How do you cover a greasy surface that is laced with charges? That is the problem posed by this site on a YbaB/EbfC family nucleoid-associated protein from Mycobacteroides. Its helices mix leucine, isoleucine and methionine, which favor burial, with acidic and basic side chains that need water or a polar partner.

Target sequence: MTITPTPPGPDEADRIFSGLDDRGKVAFVERERAALIEGLDRIIAEMSAVKVRAEDPDGIVKLTLGYDSRLQRLTISDGATVDLTPEAITDKLNETVRDAQEEVALMRDEIKDTAIDHMPQISDFWPPPSN

Starting binder, a three-helix miniprotein of 65 residues: MSEEKIEEYARILHEYFGLDFDEVLNILKRLYELGENNEDELERATELYKVLKDFKDLLKKKKKE

Predicted structure:
């Protein structure tokens, strides 16, 4: 008889859990709950660490965006304001913000992909073989 | 786990995965309550399994989108 390993569907996962004895069911869910909470803590830590620092090519406008694309810090070089018009500074700021927003979006997408891969799968909660 | 932390998790998952905030919040509250309950251990485990399975399925669906 050939057993074909396939990713479990919802019905197969239910069958696997129902086949565990009482102690196995308790151990399974306790481990799964702990792993899920650890995964959520990891996601929060990664999201909170997202800070994009950006500057224009001349280093005159510097800024930091958080994961929600909100401006957390803005610095304009003192020396540059002598030589630049308000319009030129505005153009540098708008371009720098736009570039930073694109980078934040890329980092958020990367975190989403990584976080899902690190979350426990139903098969990961299967008890280890009894030898 | 405090209620404030549960709400923070739900808010991040809403923002991060685009999940419905109230649905995620209710799931997390059930996970917390079932983990703290010392009554019928088997009944608690069965309910927790279903909650955890539904949550993980929701996360997998959103990742593929």
């Amino acid at each position: 008889m050939t057993i074909t390993p396939t990713p479990p569907g919802p019905d197969e996962a239910d069958r696997i859990f129902s086949g565990l004895d009482d102690r196995g069911k308790v151990a399974f869910v306790e481990r799964e709950r702990a792993a899920l909470i650890e995964g959520l803590d990891r996601i929060i830590a990664e999201m909170s660490a997202v800070k994009v620092r950006a500057e224009d090519p001349d280093g005159i406008v510097k800024l930091t965006l958080g994961y929600d694309s909100r401006l957390q810090r803005l610095t304009i070089s003192d020396g540059a304001t002598v030589d630049l018009t308000p319009e030129a500074i505005t153009d540098k700021l708008n371009e720098t913000v736009r570039d930073a927003q694109e980078e934040v979006a890329l980092m958020r997408d990367e975190i989403k992909d990584t976080a899902i891969d690190h979350m426990p799968q139903i098969s990961d909660f299967w008890p280890p073989p009894s030898n | 786990m405090s209620e404030e932390k549960i709400e923070e998790y739900a808010r991040i998952l809403h923002e991060y995965f685009g999940l419905d905030f109230d649905e995620v919040l209710n799931i997390l509250k059930r996970l917390y309550e079932l983990g703290e309950n010392n009554e019928d251990e088997l009944e608690r485990a069965t309910e927790l399994y279903k909650v955890l399975k539904d949550f993980k399925d929701l996360l997998k669906k959103k990742k593929k989108e």

Every structure here is computed, and every binding outcome is judged from those models rather than measured. Each step mutates the binder, beginning from the current lead, which is the starting design until a variant improves on it.

## Step 1

Should we avoid phenylalanine in place of Leu59, arginine in place of Lys60 and valine in place of Lys63? In helix 3, Leu59 touches target Met119, Lys60 has no steady partner, and Lys63 meets target Ile116 and Asp117.

Prediction: Not necessarily; the set is neutral, and the lead stays. Phe59 and Val63 keep the nonpolar contacts, perhaps making the lost salt bridge to Asp117 affordable.

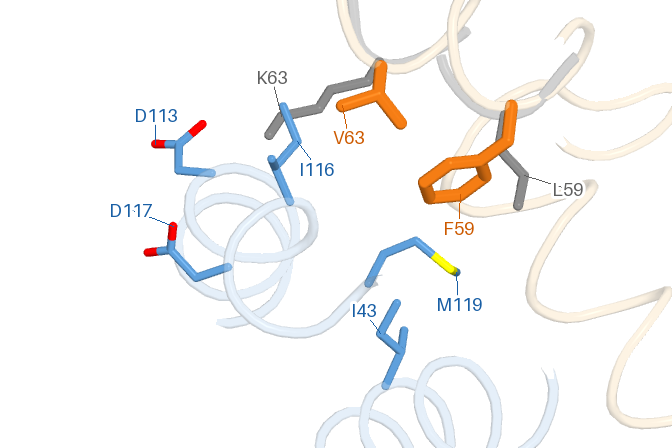
Valine in place of Lys63 and phenylalanine in place of Leu59 near target Ile116, Asp117 and Met119, with old side chains gray, new ones orange and target residues blue. Each close-up shows one of several predicted models, with close polar atoms joined by dashes; the discussion ignores those that don't recur across predictions.

## Step 2

Do alanine in place of Leu31, phenylalanine in place of Glu41 and isoleucine in place of Leu48 enhance binding? Leu31's backbone hydrogen-bonds to target Arg33, Glu41 grazes target Val26, and Leu48 rests against target Val29 and Arg33.

Prediction: No, they reduce binding. The complex cannot be modelled reliably, so contacts offer no explanation.

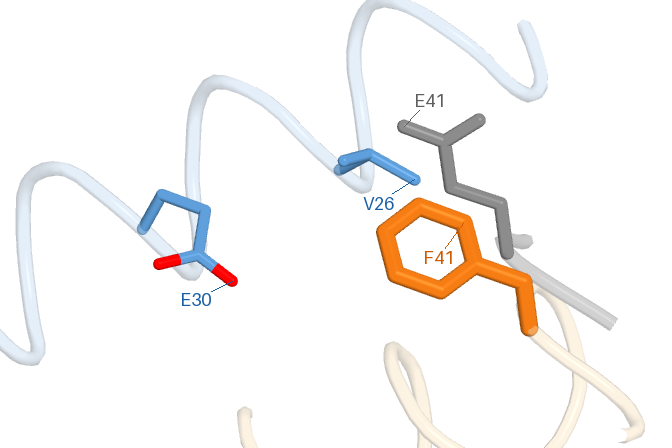
Phenylalanine in place of Glu41, near target Val26 and Glu30.

## Step 3

With serine in place of Lys5, arginine in place of Tyr16 and arginine in place of Lys56, is binding tighter or looser? Lys5 is free, Tyr16 in helix 1 meets target Met47 and Lys112, and Lys56 contacts target Glu32 and Phe125.

Prediction: Looser. No dependable arrangement emerges. One suspect is the positive charge replacing a ring beside nonpolar Met47.

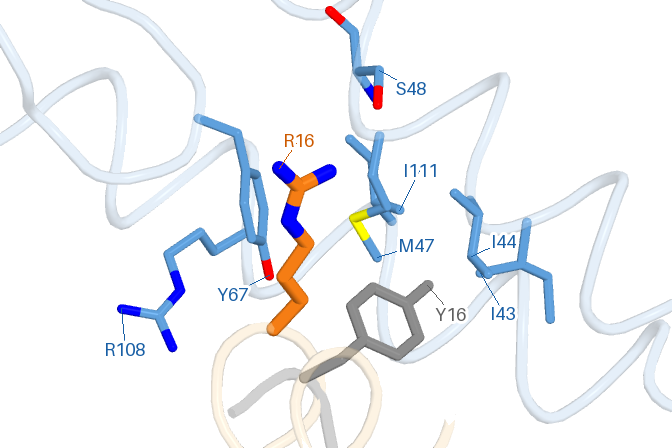
Arginine in place of Tyr16, near target Met47, Tyr67 and Arg108.

## Step 4

Should we avoid glutamine in place of both Glu15 and Glu36, plus lysine in place of Leu52? Neither glutamate holds the target, while Leu52 lies against target Glu32 and Arg33.

Prediction: Not necessarily; binding is about the same. Lys52 forms a salt bridge with Glu32, but the binder shifts and helix 1 loses target Leu40. Gains and losses may cancel.

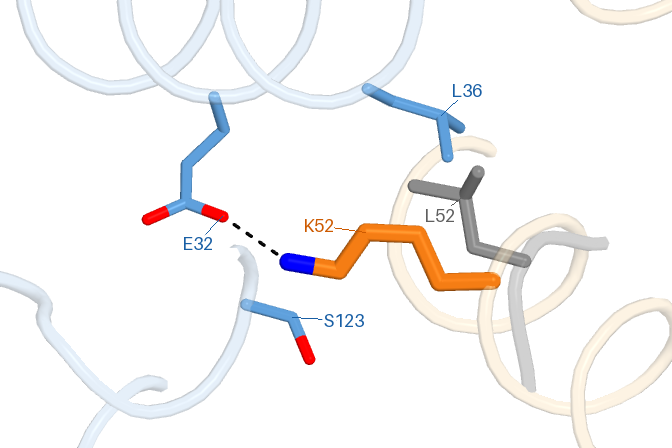
Lysine in place of Leu52 near target Glu32, Leu36 and Ser123, with the old binder overlaid on the new pose.

## Step 5

Do tyrosine in place of Phe17, valine in place of Leu42 and alanine in place of Lys56 enhance binding? Binder Phe17 touches target Ile116, Leu42 touches target Asp22 and Lys25, and Lys56 pairs with target Glu32.

Prediction: No, binding is essentially unaltered. Tyr17 keeps Ile116 and Val42 keeps Asp22. Ala56 gives up the salt bridge, which seems dispensable in this setting.

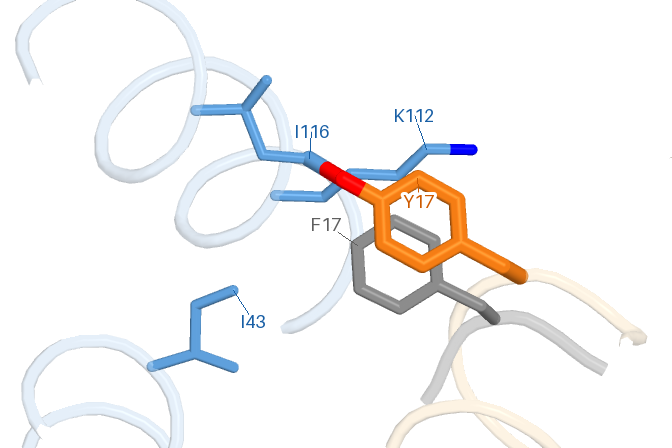
Tyrosine in place of binder Phe17, near target Ile43, Lys112 and Ile116.

## Step 6

Is binding tighter or looser with aspartate in place of Ala45, tryptophan in place of Phe55 and leucine in place of Lys56? These helix 3 residues contact target Val26, Leu36 and Glu32, respectively.

Prediction: Looser. The model finds no convincing placement. Burying a carboxylate against Val26 could be costly, as could the bulkier ring.

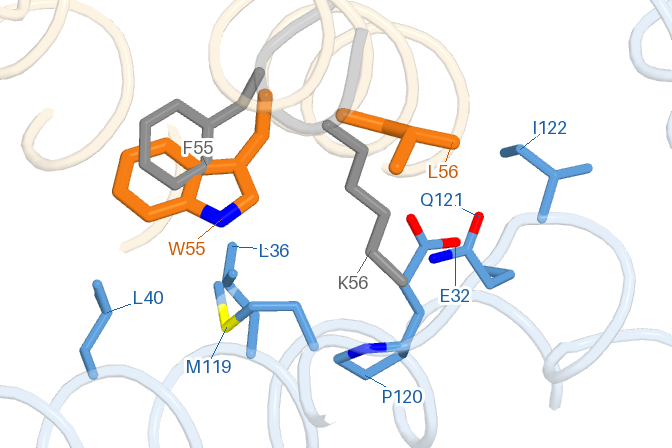
Leucine in place of Lys56 and tryptophan in place of Phe55, overlaid on the earlier pose near target Glu32, Leu36 and Met119.

## Step 7

Should arginine in place of Lys60 and alanine in place of Lys63 be avoided? Lys60 is unpartnered, while Lys63 meets target Ile116 and Asp117.

Prediction: Not necessarily; the pair is neutral. Ala63 loses both contacts, and Arg60 reaches target Phe125, possibly compensating.

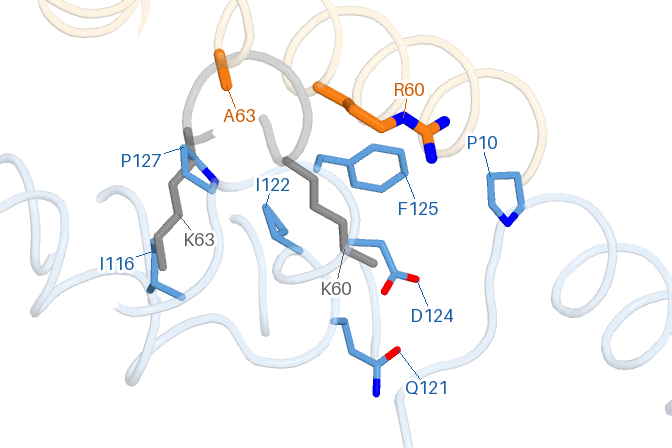
Alanine in place of Lys63 and arginine in place of Lys60, near target Ile116 and Phe125.

## Step 8

Do leucine in place of Glu39 and arginine in place of Lys60 enhance binding? Neither Glu39, in a loop, nor Lys60 steadily touches the target.

Prediction: Yes, they enhance binding, and this variant becomes the current lead. Arg60 settles against target Pro10, while Leu39 has no steady partner. Arg60 also appears in two neutral variants, so the gain may depend on keeping Lys63 or on an indirect effect of Leu39.

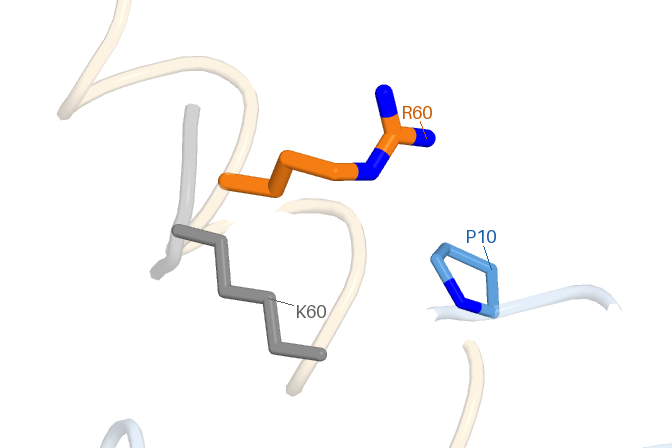
Arginine in place of Lys60 near target Pro10, with the old binder overlaid on the new pose.

## Step 9

Relative to this lead, is binding tighter or looser with isoleucine in place of Phe17, histidine in place of Gly35 and phenylalanine in place of Leu59? The old residues now touch target Ile43, Arg33 (faintly) and Ile122, respectively.

Prediction: Much tighter, and all three mutations carry forward. Ile17 meets target Lys112 and Ile116, Phe59 covers target Met119 and Pro120, and His35 has no steady contact. Binder Lys56 and Arg60 also reach Pro120. Better nonpolar packing is a plausible cause, though Phe59 brings no gain in the company it has in step 1.

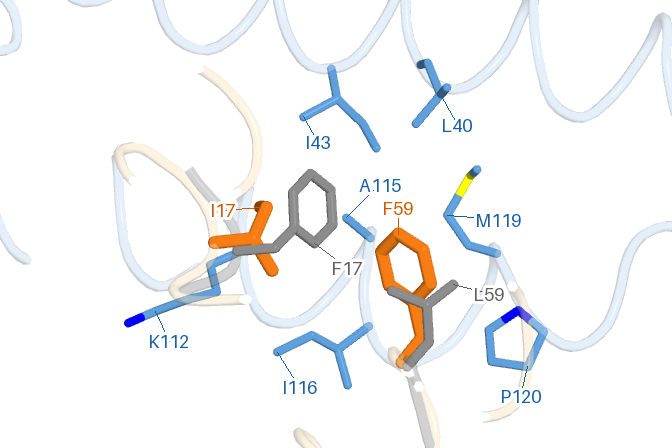
Isoleucine in place of binder Phe17 and phenylalanine in place of Leu59 near target Ile116, Met119 and Pro120, with the old binder overlaid on the new pose.

## Step 10

Should tyrosine in place of Lys56 and alanine in place of Lys63 be avoided? These lysines form salt bridges with target Glu32 and Asp117, respectively.

Prediction: Yes, binding drops. Tyr56 touches target Met119, Pro120 and Trp126, but both bridges disappear. Each is expendable earlier, so losing them together, or in this newer lead, may be what matters.

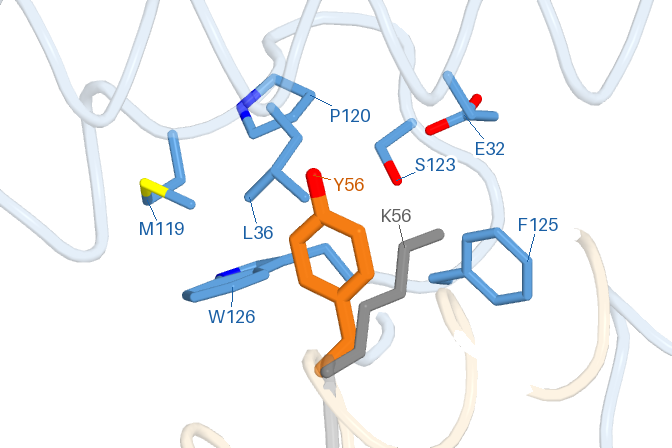
Tyrosine in place of Lys56, near target Glu32, Pro120 and Trp126.

## Step 11

Do phenylalanine in place of Met1 and methionine in place of Lys56 enhance binding? Met1 touches target Ile37, and Lys56 contacts target Glu32 and Pro120.

Prediction: No, they reduce binding. Phe1 keeps Ile37, while Met56 trades its partners for target Leu36. Methionine resembles lysine without the charge, hinting that this lead benefits from the salt bridge.

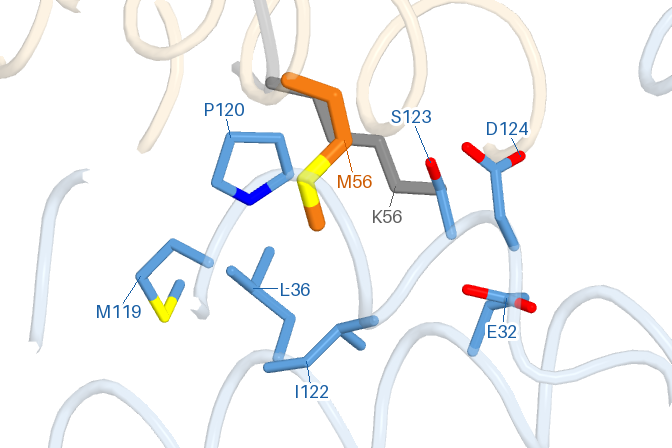
Methionine in place of Lys56, near target Glu32, Leu36 and Pro120.

## Step 12

With isoleucine in place of Ala45 and phenylalanine in place of Leu48, is binding tighter or looser? Ala45 sits against target Val26, and Leu48 against target Val29 and Arg33.

Prediction: Far looser. Ile45 adds target Phe17, Lys25 and Val29, and Phe48 keeps the old partners, yet binder Leu31, Leu42 and Tyr49 lose contacts. The extra bulk may wedge the helices apart.

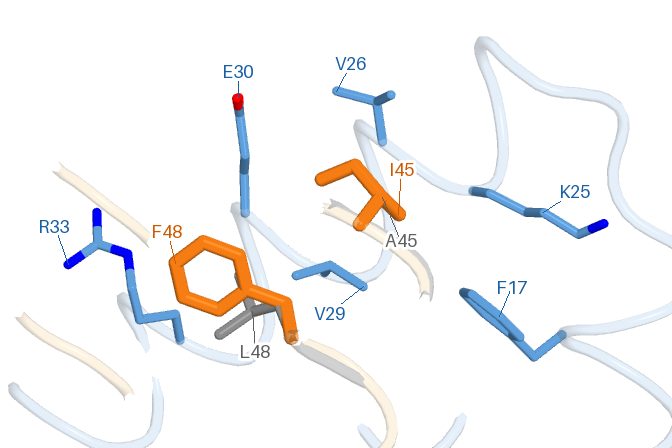
Isoleucine in place of Ala45 and phenylalanine in place of Leu48, near target Val26, Val29 and Arg33.

## Step 13

Should arginine in place of Met1 and glutamate in place of Lys53 be avoided? Met1 touches target Ile37, and Lys53 pairs with target Asp14.

Prediction: Not necessarily; the effect is neutral, so the lead stays. Both interactions vanish, suggesting that they contribute little.

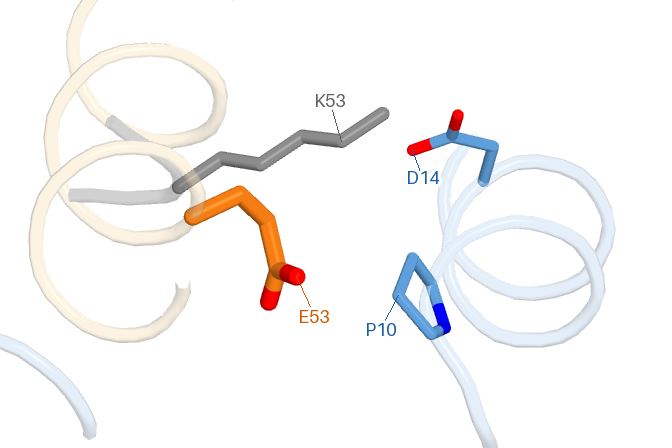
Glutamate in place of Lys53, near target Pro10 and Asp14.

## Step 14

Do glutamine in place of Met1, lysine in place of Tyr16 and methionine in place of Ile17 enhance binding? Met1 touches target Ile37; Tyr16 meets target Met47, Ser48 and Tyr67; Ile17 meets target Lys112 and Ile116.

Prediction: No, they reduce it sharply, leaving no trustworthy model of the complex. As in step 3, a cation at binder position 16 may suit its nonpolar neighbor and nearby target Arg108 poorly.

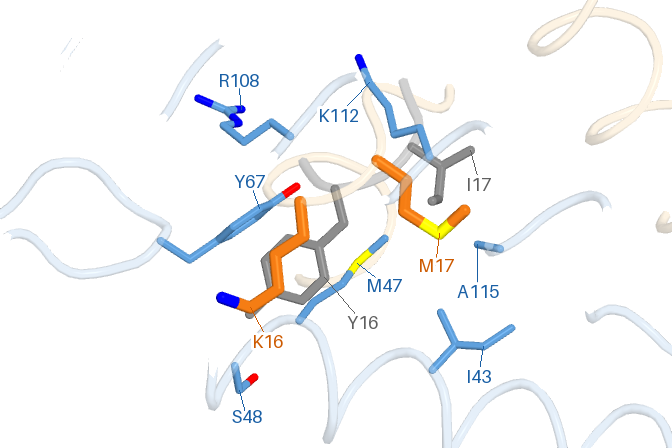
Lysine in place of Tyr16 and methionine in place of Ile17, near target Met47, Arg108 and Lys112.

## Step 15

Is binding tighter or looser with phenylalanine in place of both Tyr9 and Tyr16, plus glutamate in place of Lys63? The tyrosines hydrogen-bond to target Asp41 and Ser48, respectively, and Lys63 pairs with target Asp117.

Prediction: Far looser. All those polar links go, Phe9 loses target Leu40, and Phe16 moves toward target Ile43 and Arg108. Missing hydroxyls could unsettle helix 1, and Asp117 could repel Glu63, but the effects cannot be separated.

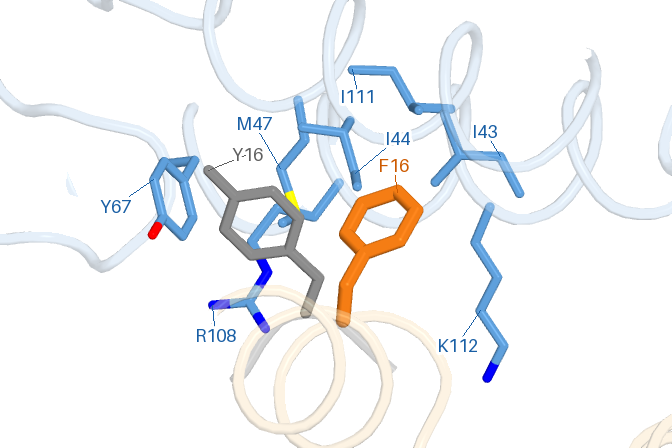
Phenylalanine in place of Tyr16, near target Ile43, Met47 and Arg108.

## Step 16

Should we avoid glycine in place of Glu41, glutamate in place of Lys53 and tryptophan in place of Phe55? The old residues contact target Val26, Asp14 and Leu40, respectively.

Prediction: Yes, binding drops. Gly41 only brushes Val26, Glu53 lies near like-charged Asp14, and Trp55 turns to target Leu36 and Met119. Since Glu53 is tolerated in step 13, the larger ring or helix-destabilizing glycine seems more suspect.

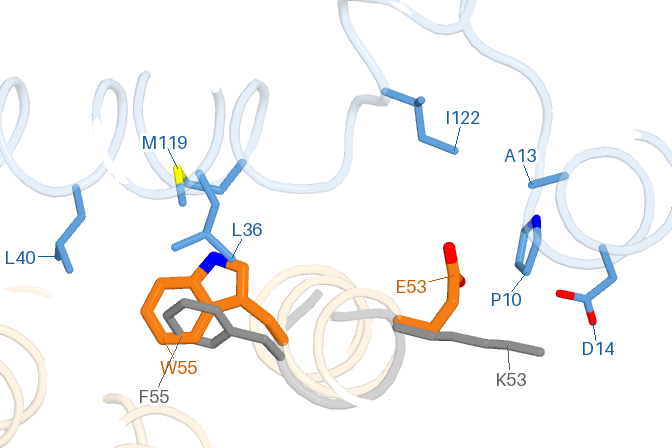
Tryptophan in place of Phe55 and glutamate in place of Lys53, near target Asp14, Leu36 and Met119.

## Step 17

Do arginine in place of Glu41 and tyrosine in place of both Leu48 and Phe59 enhance binding? Glu41 touches target Val26, Leu48 target Val29 and Arg33, and Phe59 target Met119 and Pro120.

Prediction: No, they greatly reduce it. Arg41 just skims Val26, Tyr48 keeps the old partners, and Tyr59 loses steady contact. The added hydroxyl may resist burial at 59, while a ring may crowd 48.

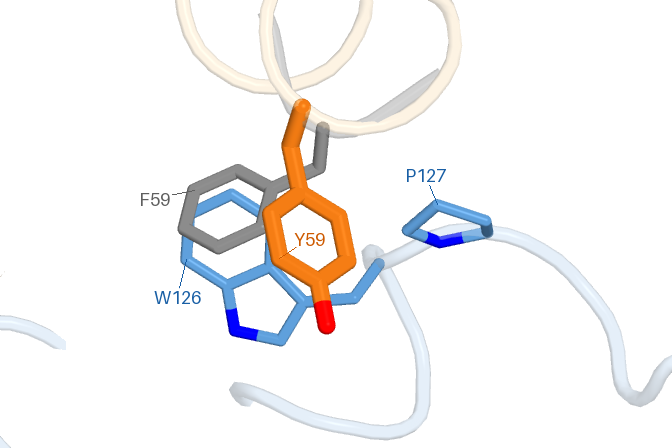
Tyrosine in place of Phe59, with target Trp126 and Pro127 and the old binder overlaid on the new pose.

## Step 18

With tryptophan in place of Tyr16 and valine in place of Phe55, is binding tighter or looser? Tyr16 meets target Met47, Ser48 and Tyr67, and Phe55 touches target Leu40.

Prediction: Neither; affinity roughly matches the current lead. Trp16 covers target Met47 and Arg108, and Val55 finds target Leu36. Nonpolar contact apparently suffices here without the Ser48 hydrogen bond.

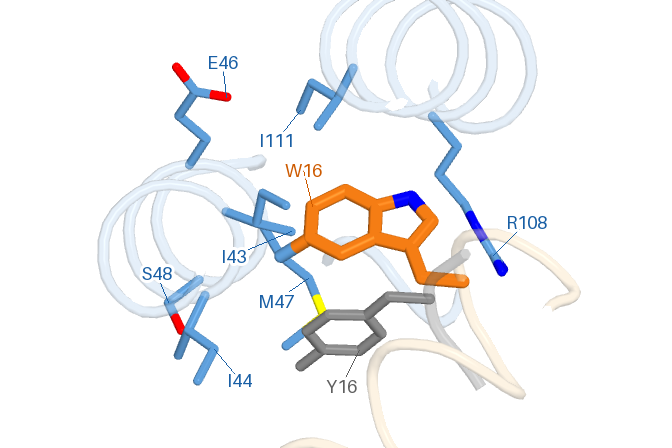
Tryptophan in place of Tyr16, near target Met47, Ser48 and Arg108.

## Step 19

Should we avoid valine in place of Ile12 and isoleucine in place of both Leu31 and Leu52? Ile12 touches target Ile44, Leu31 target Arg33, and Leu52 target Glu32, Arg33 and Leu36.

Prediction: No, they boost binding, and all three carry forward. Each position keeps its partners, while binder Tyr9, His35 and Ala45 gain packing against target Asp41, Arg33 and Val29, respectively. Small shape changes may let the helices sit more snugly.

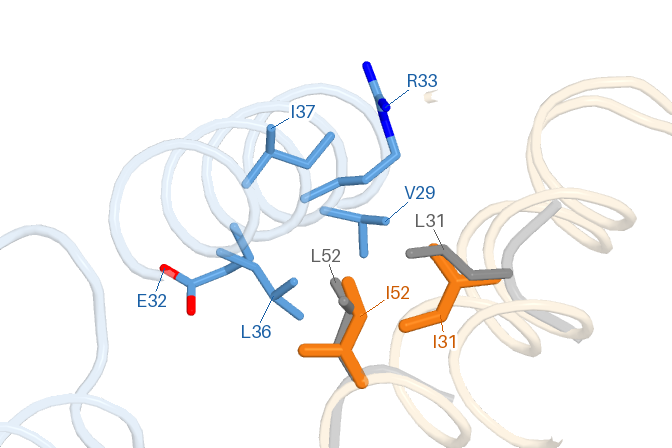
Isoleucine in place of both Leu52 and Leu31, near target Glu32, Arg33 and Leu36.

## What the target asks of a binder

The best design combines steps 8, 9 and 19. It is predicted to bind far better than the start, with a confidently modelled interface.

Final sequence: MSEEKIEEYARVLHEYIGLDFDEVLNILKRIYELHENNLDELERATELYKVIKDFKDLFRKKKKE

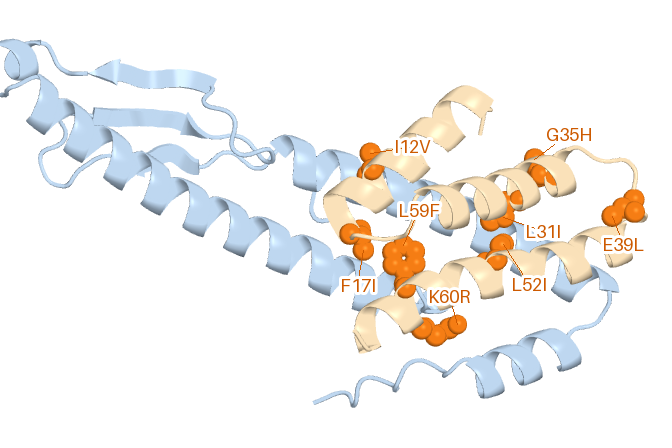
The final complex, with the target pale blue, the binder pale orange and side chains that differ from the start as orange spheres.

Because mutations come in groups, the lessons for single positions remain inferences. On binder helix 1, the predictions favor Tyr9 against target Leu40 and Asp41, compact nonpolar Val12 against target Ile44, tyrosine or tryptophan at 16 over target Met47, and Ile17 against target Ile116. On helix 2, Ile31 and His35 meet target Arg33.

Along helix 3, they favor small Ala45 and aliphatic Leu48 and Ile52 facing the target from Val26 to Leu36, a nonpolar residue no larger than phenylalanine at 55, and Phe59 on target Met119 and Pro120. Binder Tyr49, never mutated, hydrogen-bonds to target Asp14 and lies against target Phe17 and Phe28. Arg60 reaches target Pro10 and Pro120, while Lys56 and Lys63 answer target Glu32 and Asp117.

The predictions discourage a positive charge at binder position 16, bulk or charge at 45, rings at 48, tryptophan at 55, tyrosine at 59, and giving up the Lys56 and Lys63 salt bridges together.